# Editing a minibinder against phosphoglycolate phosphatase

A loop tyrosine, with acidic residues close on either side, is the landmark of this site on phosphoglycolate phosphatase from Tissierellia. The starting design was a helical minibinder of 79 residues.

Target sequence: MKKYKNLIFDCDGTLLDSNEATVGAFDAFARLMINRGLTEKETDDIFHASSEQSVINLGIPTTTANMLKLQELFDANSGSIKFFDGVEDVLAILKDKNINMGVATNRSEGETLIAMNANGIGKYIDKFTCRDYGENPKPSGDMLKYYLKKHNLKKDETLMLGNAIADHLAAIDAGIDYAYCMWGTKLKHDAEAIEIEKPEEILNLV

Starting binder: MVELTPEEIKILRRAAVFERKYRKQFKKPNYESIEGLEEFLDEVDEAIETSEEAEDFEELRKGLKLLIKIRKRARRRRR

Predicted complex (target, then binder):
């Protein structure tokens, strides 16, 4: 079994179970702005669109005031964002083993710093790359290429762990291996990826 | 990892709204260096002077200043 020295994790949907907070923020926003909660379809659509597009889909103008209000509601719900079950325990073990760990996320740098600080990722992982590094966000490999160069990491010792097609494509573009983390989704989709069902299986890869 | 105060978090969250809204309006910033962020800050400062959207750009400005401050704190800690 191949062993890796460097692990790069996607944030939302891989480390952090952010879905409940996201839905809660948009539901509160809908109740405030259009006097009803989200429909089931609108709830599902949030995860396939940008925040701005989701606001448009609700029929709400994307004025500065409206977008700031949505952000305030997200802030109010962000305290409920937790690691997926088992993830924090694995990160603690990996840290004790001195495994090189980083985050690669399509969040902006500011949003990434918040996740690292407020949601507890920074207790275990102090390195990151994000959409602001390189020309294009995932599925482009730009942020991963930047991260590898910045930290002088060998591609053949480095693994990207994620839960979305964009993570896999970014890893391919950067020339590193990819592990599909299934604990945040039930979809099986890629025969060319390492598939891991539970966070503790990461320990077999280091 | 640099610790963030609640006020710093609020500034970054508000700035993120405007970073997303106006990202295409500015040259692609070089977030890789303090100097790159300072160049972006200069561009935002100019936009504040010339735009009807100055309040939005003030929020982005606050976020950029904070990112630069955080970077300078992190550099000093490594020394």
């Amino acid at each position: 079994m191949k062993k890796y020295k460097n692990l790069i994790f996607d944030c939302d949907g891989t480390l952090l179970d952010s879905n409940e907070a996201t839905v809660g923020a948009f539901d509160a926003f809908a109740r405030l702005m259009i006097n009803r909660g989200l429909t089931e379809k609108e709830t599902d659509d949030i995860f396939h669109a940008s925040s701005e597009q989701s606001v448009i889909n609700l029929g709400i103008p994307t004025t500065t005031a409206n977008m700031l209000k949505l952000q305030e509601l997200f802030d109010a719900n962000s305290g409920s964002i937790k690691f997926f079950d088992g993830v924090e325990d694995v990160l603690a073990i990996l840290k004790d083993k001195n495994i090189n760990m980083g985050v690669a996320t399509n969040r902006s740098e500011g949003e990434t710093l918040i996740a690292m600080n407020a949601n507890g990722i920074g207790k275990y992982i102090d390195k990151f790359t994000c959409r602001d590094y390189g020309e294009n966000p995932k599925p482009s490999g730009d942020m991963l290429k930047y991260y590898l160069k910045k930290h002088n990491l060998k591609k053949d010792e480095t693994l990207m762990l994620g839960n979305a097609i964009a993570d896999h494509l970014a890893a391919i573009d950067a020339g590193i291996d990819y592990a599909y983390c299934m604990w945040g989704t039930k979809l099986k989709h890629d025969a060319e990826a390492i598939e891991i069902e539970k966070p503790e299986e990461i320990l077999n890869l280091v | 990892m640099v610790e963030l105060t609640p006020e710093e978090i609020k500034i970054l969250r508000r700035a993120a709204v405007f970073e997303r809204k106006y990202r295409k309006q500015f040259k692609k910033p070089n977030y890789e260096s303090i100097e790159g962020l300072e160049e972006f800050l200069d561009e935002v400062d100019e936009a504040i002077e010339t735009s009807e959207e100055a309040e939005d750009f003030e929020e982005l400005r606050k976020g950029l200043k904070l990112l630069i401050k955080i970077r300078k704190r992190a550099r000093r800690r490594r020394r």

That tyrosine, target Y133, met a loop and helix 3 of the binder, while binder helix 1 lay across neighboring target helices. All structures and binding outcomes here were computed, and none was measured. Each step edited the baseline, meaning the best design up to that point.

## Step 1: R13A

Binder R13, in helix 1, lay against target Q71, D75 and I114 and formed a salt bridge with D75. With alanine there, predicted affinity increased, and R13A entered the baseline. A13 touched only target Q71, while binder Y31 gained contact with target E109. The salt bridge may not have repaid the cost of confining a long, flexible side chain.

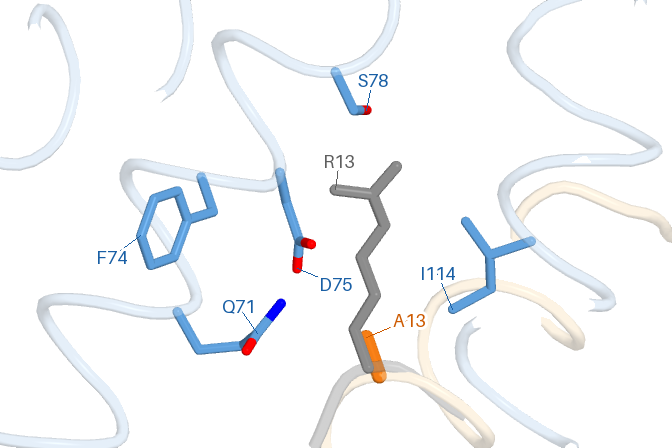
R13A near target Q71, D75 and I114, with the old side chain gray, the new one orange and target residues blue. Each close-up shows one of several predicted models, with close polar atoms joined by dashes; the text follows the consensus of the predictions, so the two can differ.

## Step 2: E32L

In the binder loop, E32 rested against target Y146. The leucine variant ranked lower and was dropped. L32 touched target Y133 as well as Y146, so added contact alone was no benefit. This position may prefer a polar group beside the tyrosine hydroxyls.

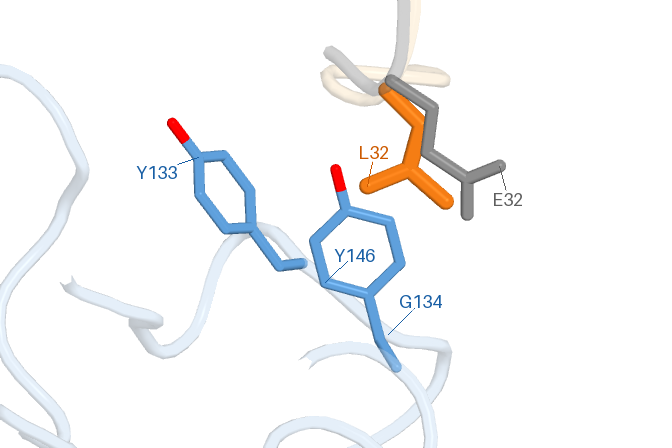
E32L beside target Y133, G134 and Y146.

## Step 3: G63Y

Binder G63, in helix 3, had no lasting contact with the target. Tyrosine was computed to be favorable and was kept. Y63 lay against target G110 and hydrogen-bonded to its backbone, although binder R20 lost its hydrogen bond to target Q71 and binder Y31 left target E109. Glycine leaves its backbone accessible, which probably gave the ring room to approach.

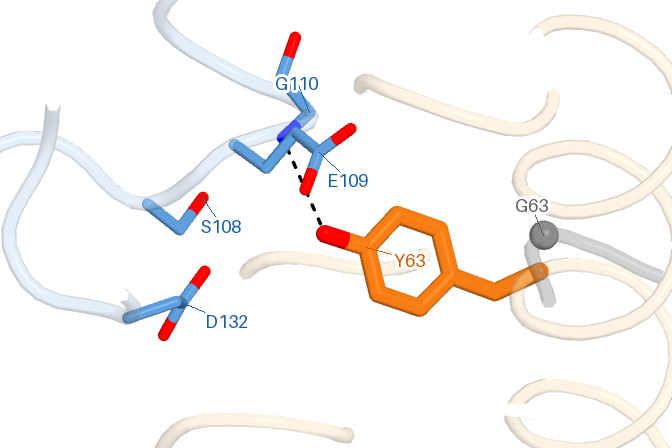
G63Y beside target S108, E109 and G110.

## Step 4: Y63A/L67V

Both edits fell in binder helix 3, where Y63 engaged target G110 and L67 touched target E109. Predicted affinity decreased sharply, and the baseline stood. A63 had no stable partner, whereas V67 still reached E109. Binder I70 and R71 gained packing on target L113 and Y133, respectively. Given step 3, losing the tyrosine likely contributed, but the share due to valine is unknown.

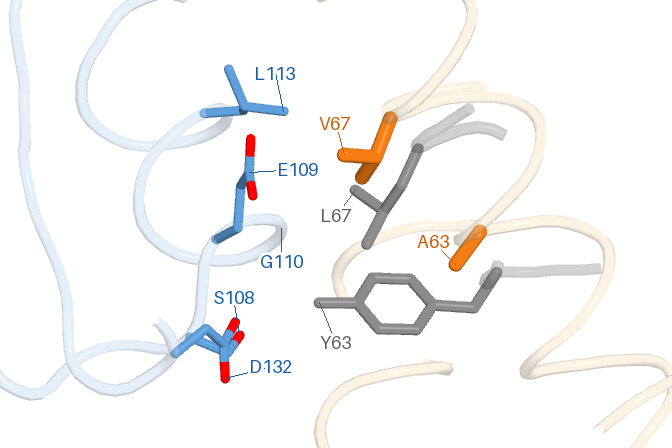
Y63A/L67V near target E109, G110 and L113.

## Step 5: Y31K

The ring of binder loop residue Y31 sat against target D132 and Y133. Predicted affinity was lower with lysine, so tyrosine stayed. K31 formed salt bridges with target E109 and D132 and a backbone hydrogen bond to Y133. Charge pairs must compete with water, and these apparently offered less than the aromatic packing they replaced.

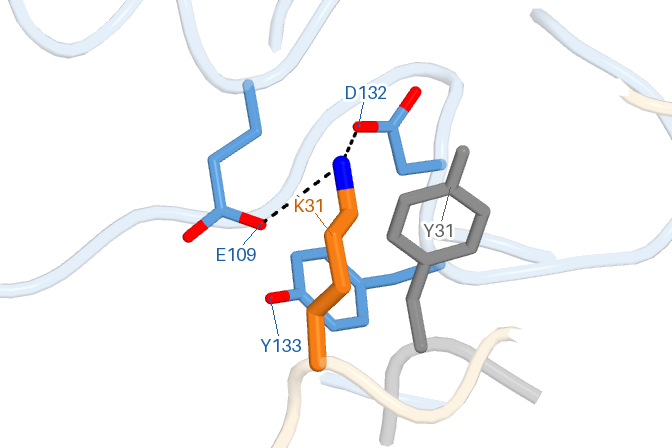
Y31K among target E109, D132 and Y133.

## Step 6: L4M/A13R/K28H/I70W

Binder L4 contacted target L113 and N117, and binder K28 hydrogen-bonded to the target G134 backbone. Binder A13 only grazed target Q71, D75 and I114, as binder I70 did target L113. The combination was computed to be unfavorable and was discarded.

M4 kept the leucine's partners and R13 restored the D75 salt bridge, but neither H28 nor W70 held on to the target. The lost loop hydrogen bond and the returning arginine are both plausible costs.

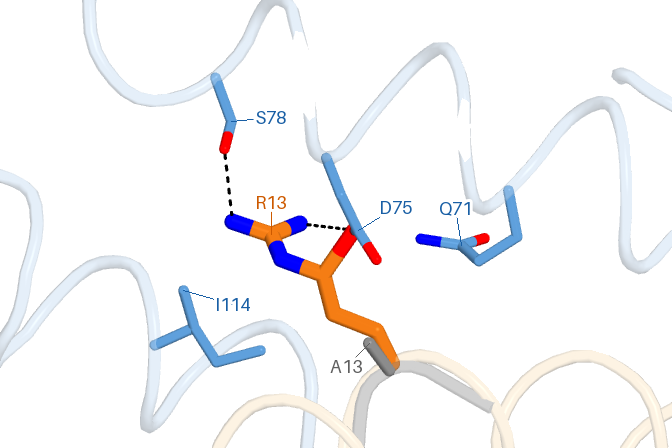
A13R near target Q71, D75 and I114.

## Step 7: A16S/E19Q/R20V/E52D

In binder helix 1, A16 touched target E111, R20 formed a salt bridge with that same glutamate, and E19 sat near the like charge of target D132. The binder's own E52, in a loop, had no regular target contact. This design ranked higher, and all four edits were carried forward.

S16 hydrogen-bonded to target Q71, Q19 brushed target S108 and D132, and V20 just reached target E52. Binder D52 remained unengaged, and binder R23 no longer lay close to target R131. Relief of like-charge repulsion is a reasonable explanation, though no single edit can take the credit.

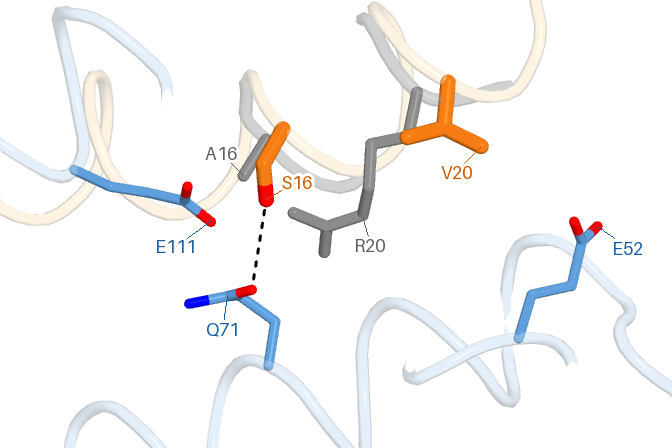
A16S/R20V with target E52, Q71 and E111.

## Step 8: V20R/P29Y/E32D/D45E

Binder V20 skimmed target E52, while binder E32 lay against target Y133 and Y146 and hydrogen-bonded to the G134 backbone. Binder P29, in the loop, and D45, in helix 2, had no persistent target partners. Predicted affinity decreased, leaving the baseline unchanged.

R20 regained its salt bridge to target E111, and D32 made a hydrogen bond to Y146 and a salt bridge with target K150. Y29 and E45 found no partners. Meanwhile binder R23 approached target R131 again and binder K28 left target E135, changes that may have outweighed the new bonds.

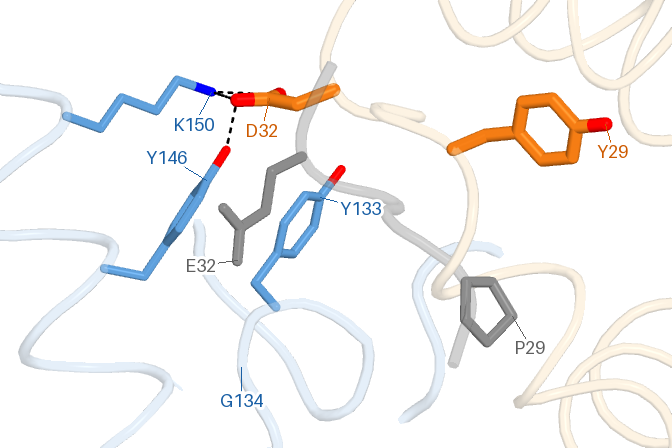
E32D/P29Y with target Y133, Y146 and K150.

## Step 9: P29R

Binder P29, which made no sustained contact with the target, was now edited alone. The variant ranked far lower, and proline was retained. R29 did not engage the target either. Binder K28 lost its packing on target E135, binder E32 lost its bond to target G134, and binder R23 neared target R131, although binder S16 gained contact with target E111. Proline restricts the backbone, so it probably held the loop in a shape that served its neighbors.

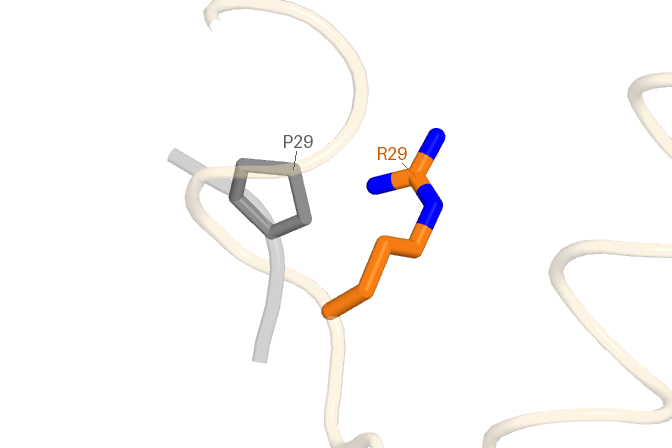
P29R, with no target residue near enough to be drawn.

## Step 10: I9L/A13R/S16A/A74R

Along binder helix 1, I9 touched target I114, A13 touched target Q71, and S16 hydrogen-bonded to Q71. Binder A74, in helix 3, had no settled contact. Predicted affinity was lower, and none of the edits was kept.

L9 still met I114, R13 paired with target D75, A16 rested on target E111, and R74 hydrogen-bonded to the target D126 backbone. Binder R23 again neared target R131. Step 1 makes R13 a suspect, but losing the serine's hydrogen bond could also have mattered.

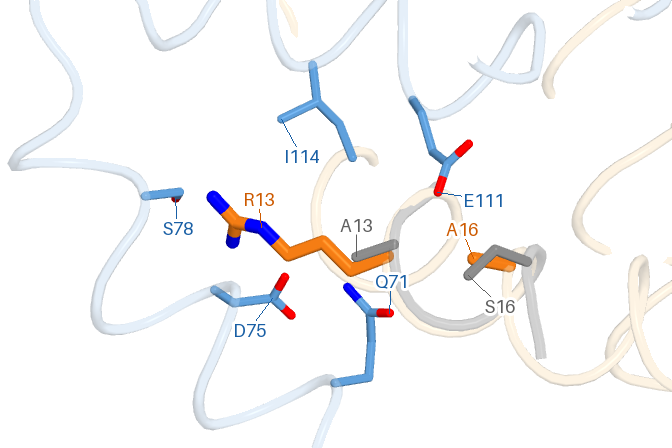
A13R/S16A near target Q71, D75, E111 and I114.

## Step 11: L4M/R14I

Near the binder's N terminus, L4 lay against target L113 and N117, while R14 in helix 1 leaned on target L68. The pair was computed to be strongly unfavorable and was set aside.

M4 kept its partners and added a backbone hydrogen bond to N117, but I14 hardly reached L68. The binder shifted on the target, separating its L12 from target G110 and breaking the bond from its S16 to target Q71. The shorter, branched isoleucine may have unseated helix 1, although that edit was never tested alone.

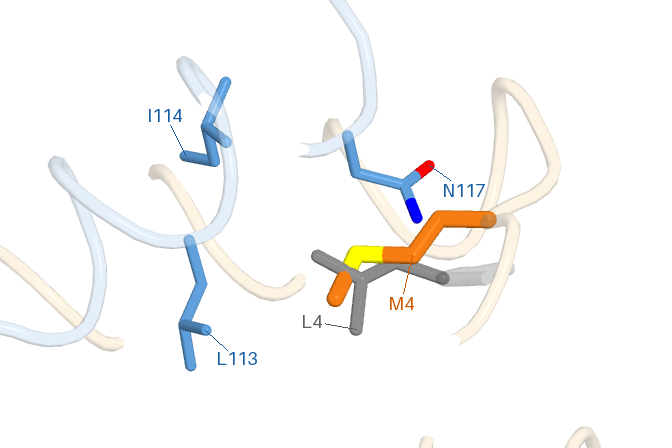
L4M beside target L113, I114 and N117.

## Step 12: A13R/Y31Q/E32D/R71K

Binder A13 touched target Q71. In the binder loop, Y31 covered target D132 and Y133, and E32 met target Y133, G134 and Y146. Binder R71, in helix 3, had a salt bridge to target E109 and a hydrogen bond to Y133. Predicted affinity was essentially unchanged, so the baseline stayed.

R13 paired with target D75, and K71 preserved the arginine's bonds. Q31 touched only D132. D32 bonded to target Y133, Y146 and K150 but sat near the like charge of E109. Gains and losses may have cancelled.

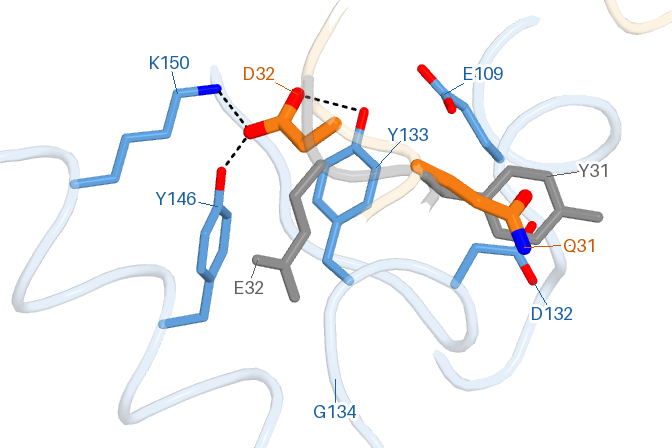
E32D/Y31Q among target E109, D132, Y133, Y146 and K150.

## Step 13: F18W/K21M/Y31Q/R71H

In binder helix 1, F18 rested on target T64 and L68, and K21 hydrogen-bonded to T64. Binder Y31 contacted target D132 and Y133, and binder R71 bonded to target E109 and Y133. Predicted affinity decreased greatly, and the set was rejected.

Neither W18 nor M21 stayed in contact with the target. Q31 retained only D132, and H71 made just a hydrogen bond to E109. Binder D56 picked up target T64, but weakening two separate patches probably cost much more than that returned.

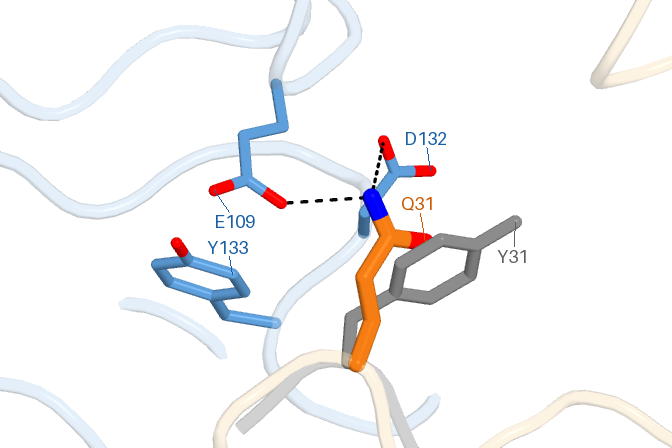
Y31Q near target E109, D132 and Y133.

## Step 14: D56Y

Binder D56, in helix 3, made only glancing contact with target T64. With tyrosine the design ranked far lower, so aspartate remained. Y56 pressed against T64, binder K21 lost its hydrogen bond to that threonine, and binder R23 neared target R131. The bulky ring seems to have displaced a useful polar contact.

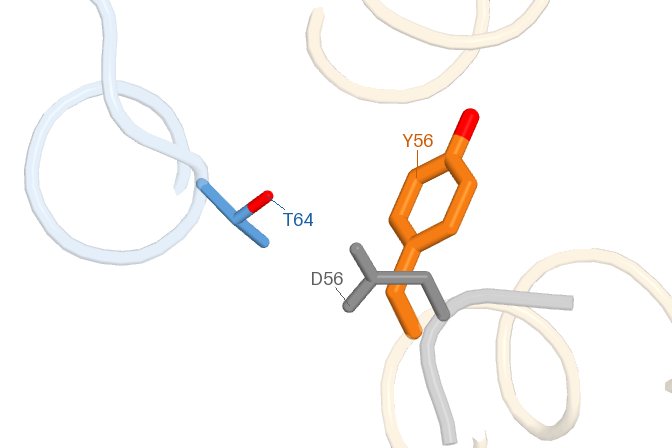
D56Y beside target T64.

## Step 15: E32D/R71K

Binder E32 lay against target Y133 and Y146 and bonded to the G134 backbone, while binder R71 linked target E109 and Y133. Predicted affinity was higher, and both edits joined the baseline.

D32 hydrogen-bonded to both tyrosines and formed a salt bridge with target K150, and K71 kept the arginine's partners. Binder K28 traded target E135 for D132 and the R131 backbone, and binder S16 lost its bond to target Q71. The shorter acid may have fitted this polar patch better, though the two edits were not separated. The comparison with step 12 suggests that A13R/Y31Q together had masked their benefit.

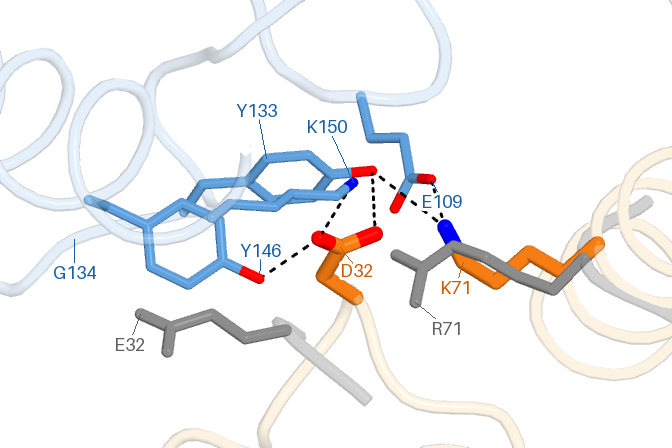
E32D/R71K with target E109, Y133, Y146 and K150.

## Step 16: I9V/K10E/K21L/Y31I

In binder helix 1, I9 touched target I114, K10 had no consistent partner, and K21 hydrogen-bonded to target T64. Binder Y31 sat on target D132 and Y133. These edits were computed to be highly unfavorable and were not adopted. The binder could not be placed reliably on the target, so no new contacts can explain the result. Step 5 suggests that removing Y31 was one possible cost.

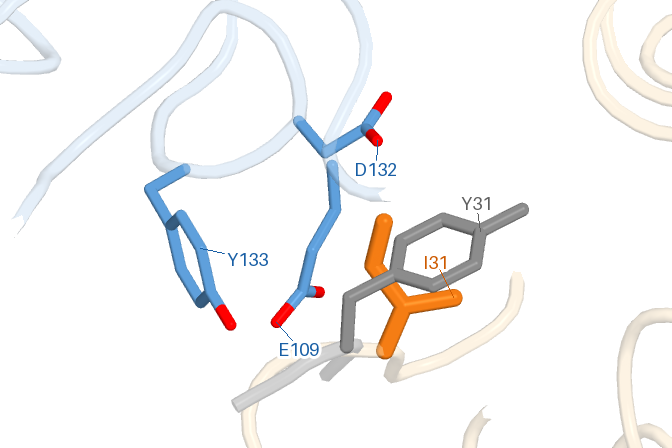
Y31I with target E109, D132 and Y133.

## Step 17: L4F

In this baseline, binder L4 rested against target N117. Phenylalanine ranked about the same, and leucine was kept. F4 reached target L113 as well, but binder I9 lost contact with target I114 and binder S16 lost a hydrogen bond to target E111. The larger side chain may simply have exchanged some contacts for others.

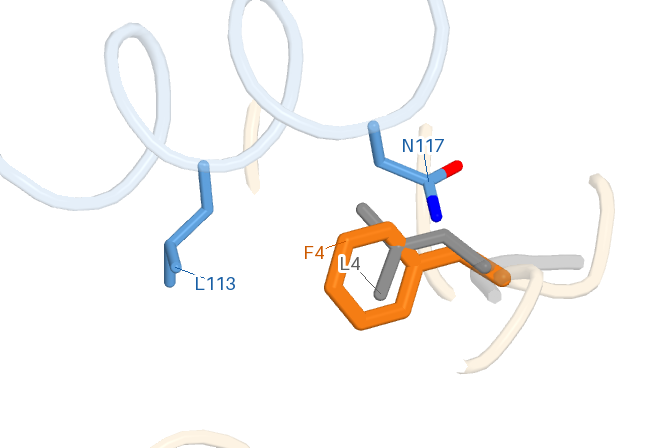
L4F beside target L113 and N117.

## The resulting design

The best design was the baseline from step 15, carrying R13A/A16S/E19Q/R20V/E32D/E52D/G63Y/R71K. It ranked far higher than the start, and its interface was predicted with confidence.

Final binder: MVELTPEEIKILARASVFQVKYRKQFKKPNYDSIEGLEEFLDEVDEAIETSDEAEDFEELRKYLKLLIKIKKRARRRRR

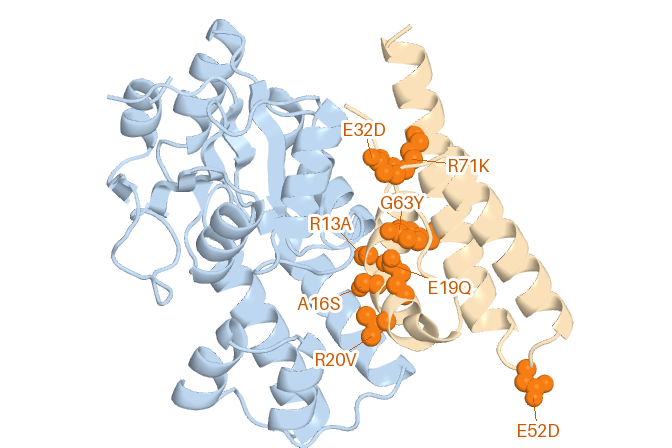
The whole final complex, with the target pale blue, the binder pale orange and side chains that differ from the start as orange spheres.

## What this target wants from a binder

Around target Y133, the predictions favored aromatic packing supported by polar bonds. The binder supplied this with tyrosine at 31, a short acid at 32 reaching target Y133, Y146 and K150, and lysine at 71 pairing with target E109. Binder K28 bonded to the target loop's backbone, probably helped by proline at 29. Nearby, tyrosine at binder position 63 suited the accessible backbone of target G110.

Along binder helix 1, the favored design had alanine at 13 and, as a group, uncharged residues at 16, 19 and 20. Nonpolar binder I9, L12 and I70 covered target L113 and I114, with the binder's N terminus against target N117. Binder R14, V17, F18 and K21 held the patch formed by target T64, M67 and L68, although edits to these residues were tested only in combinations, and V17 not at all.

The predictions argued against replacing binder P29, Y31 or Y63, and against arginine at 13, leucine at 32 or a bulky ring at 56. Like charges facing target R131 and D132 also appeared best avoided. New salt bridges often turned up in designs that ranked lower, so they were a poor guide unless weighed against the packing and loop contacts lost with them.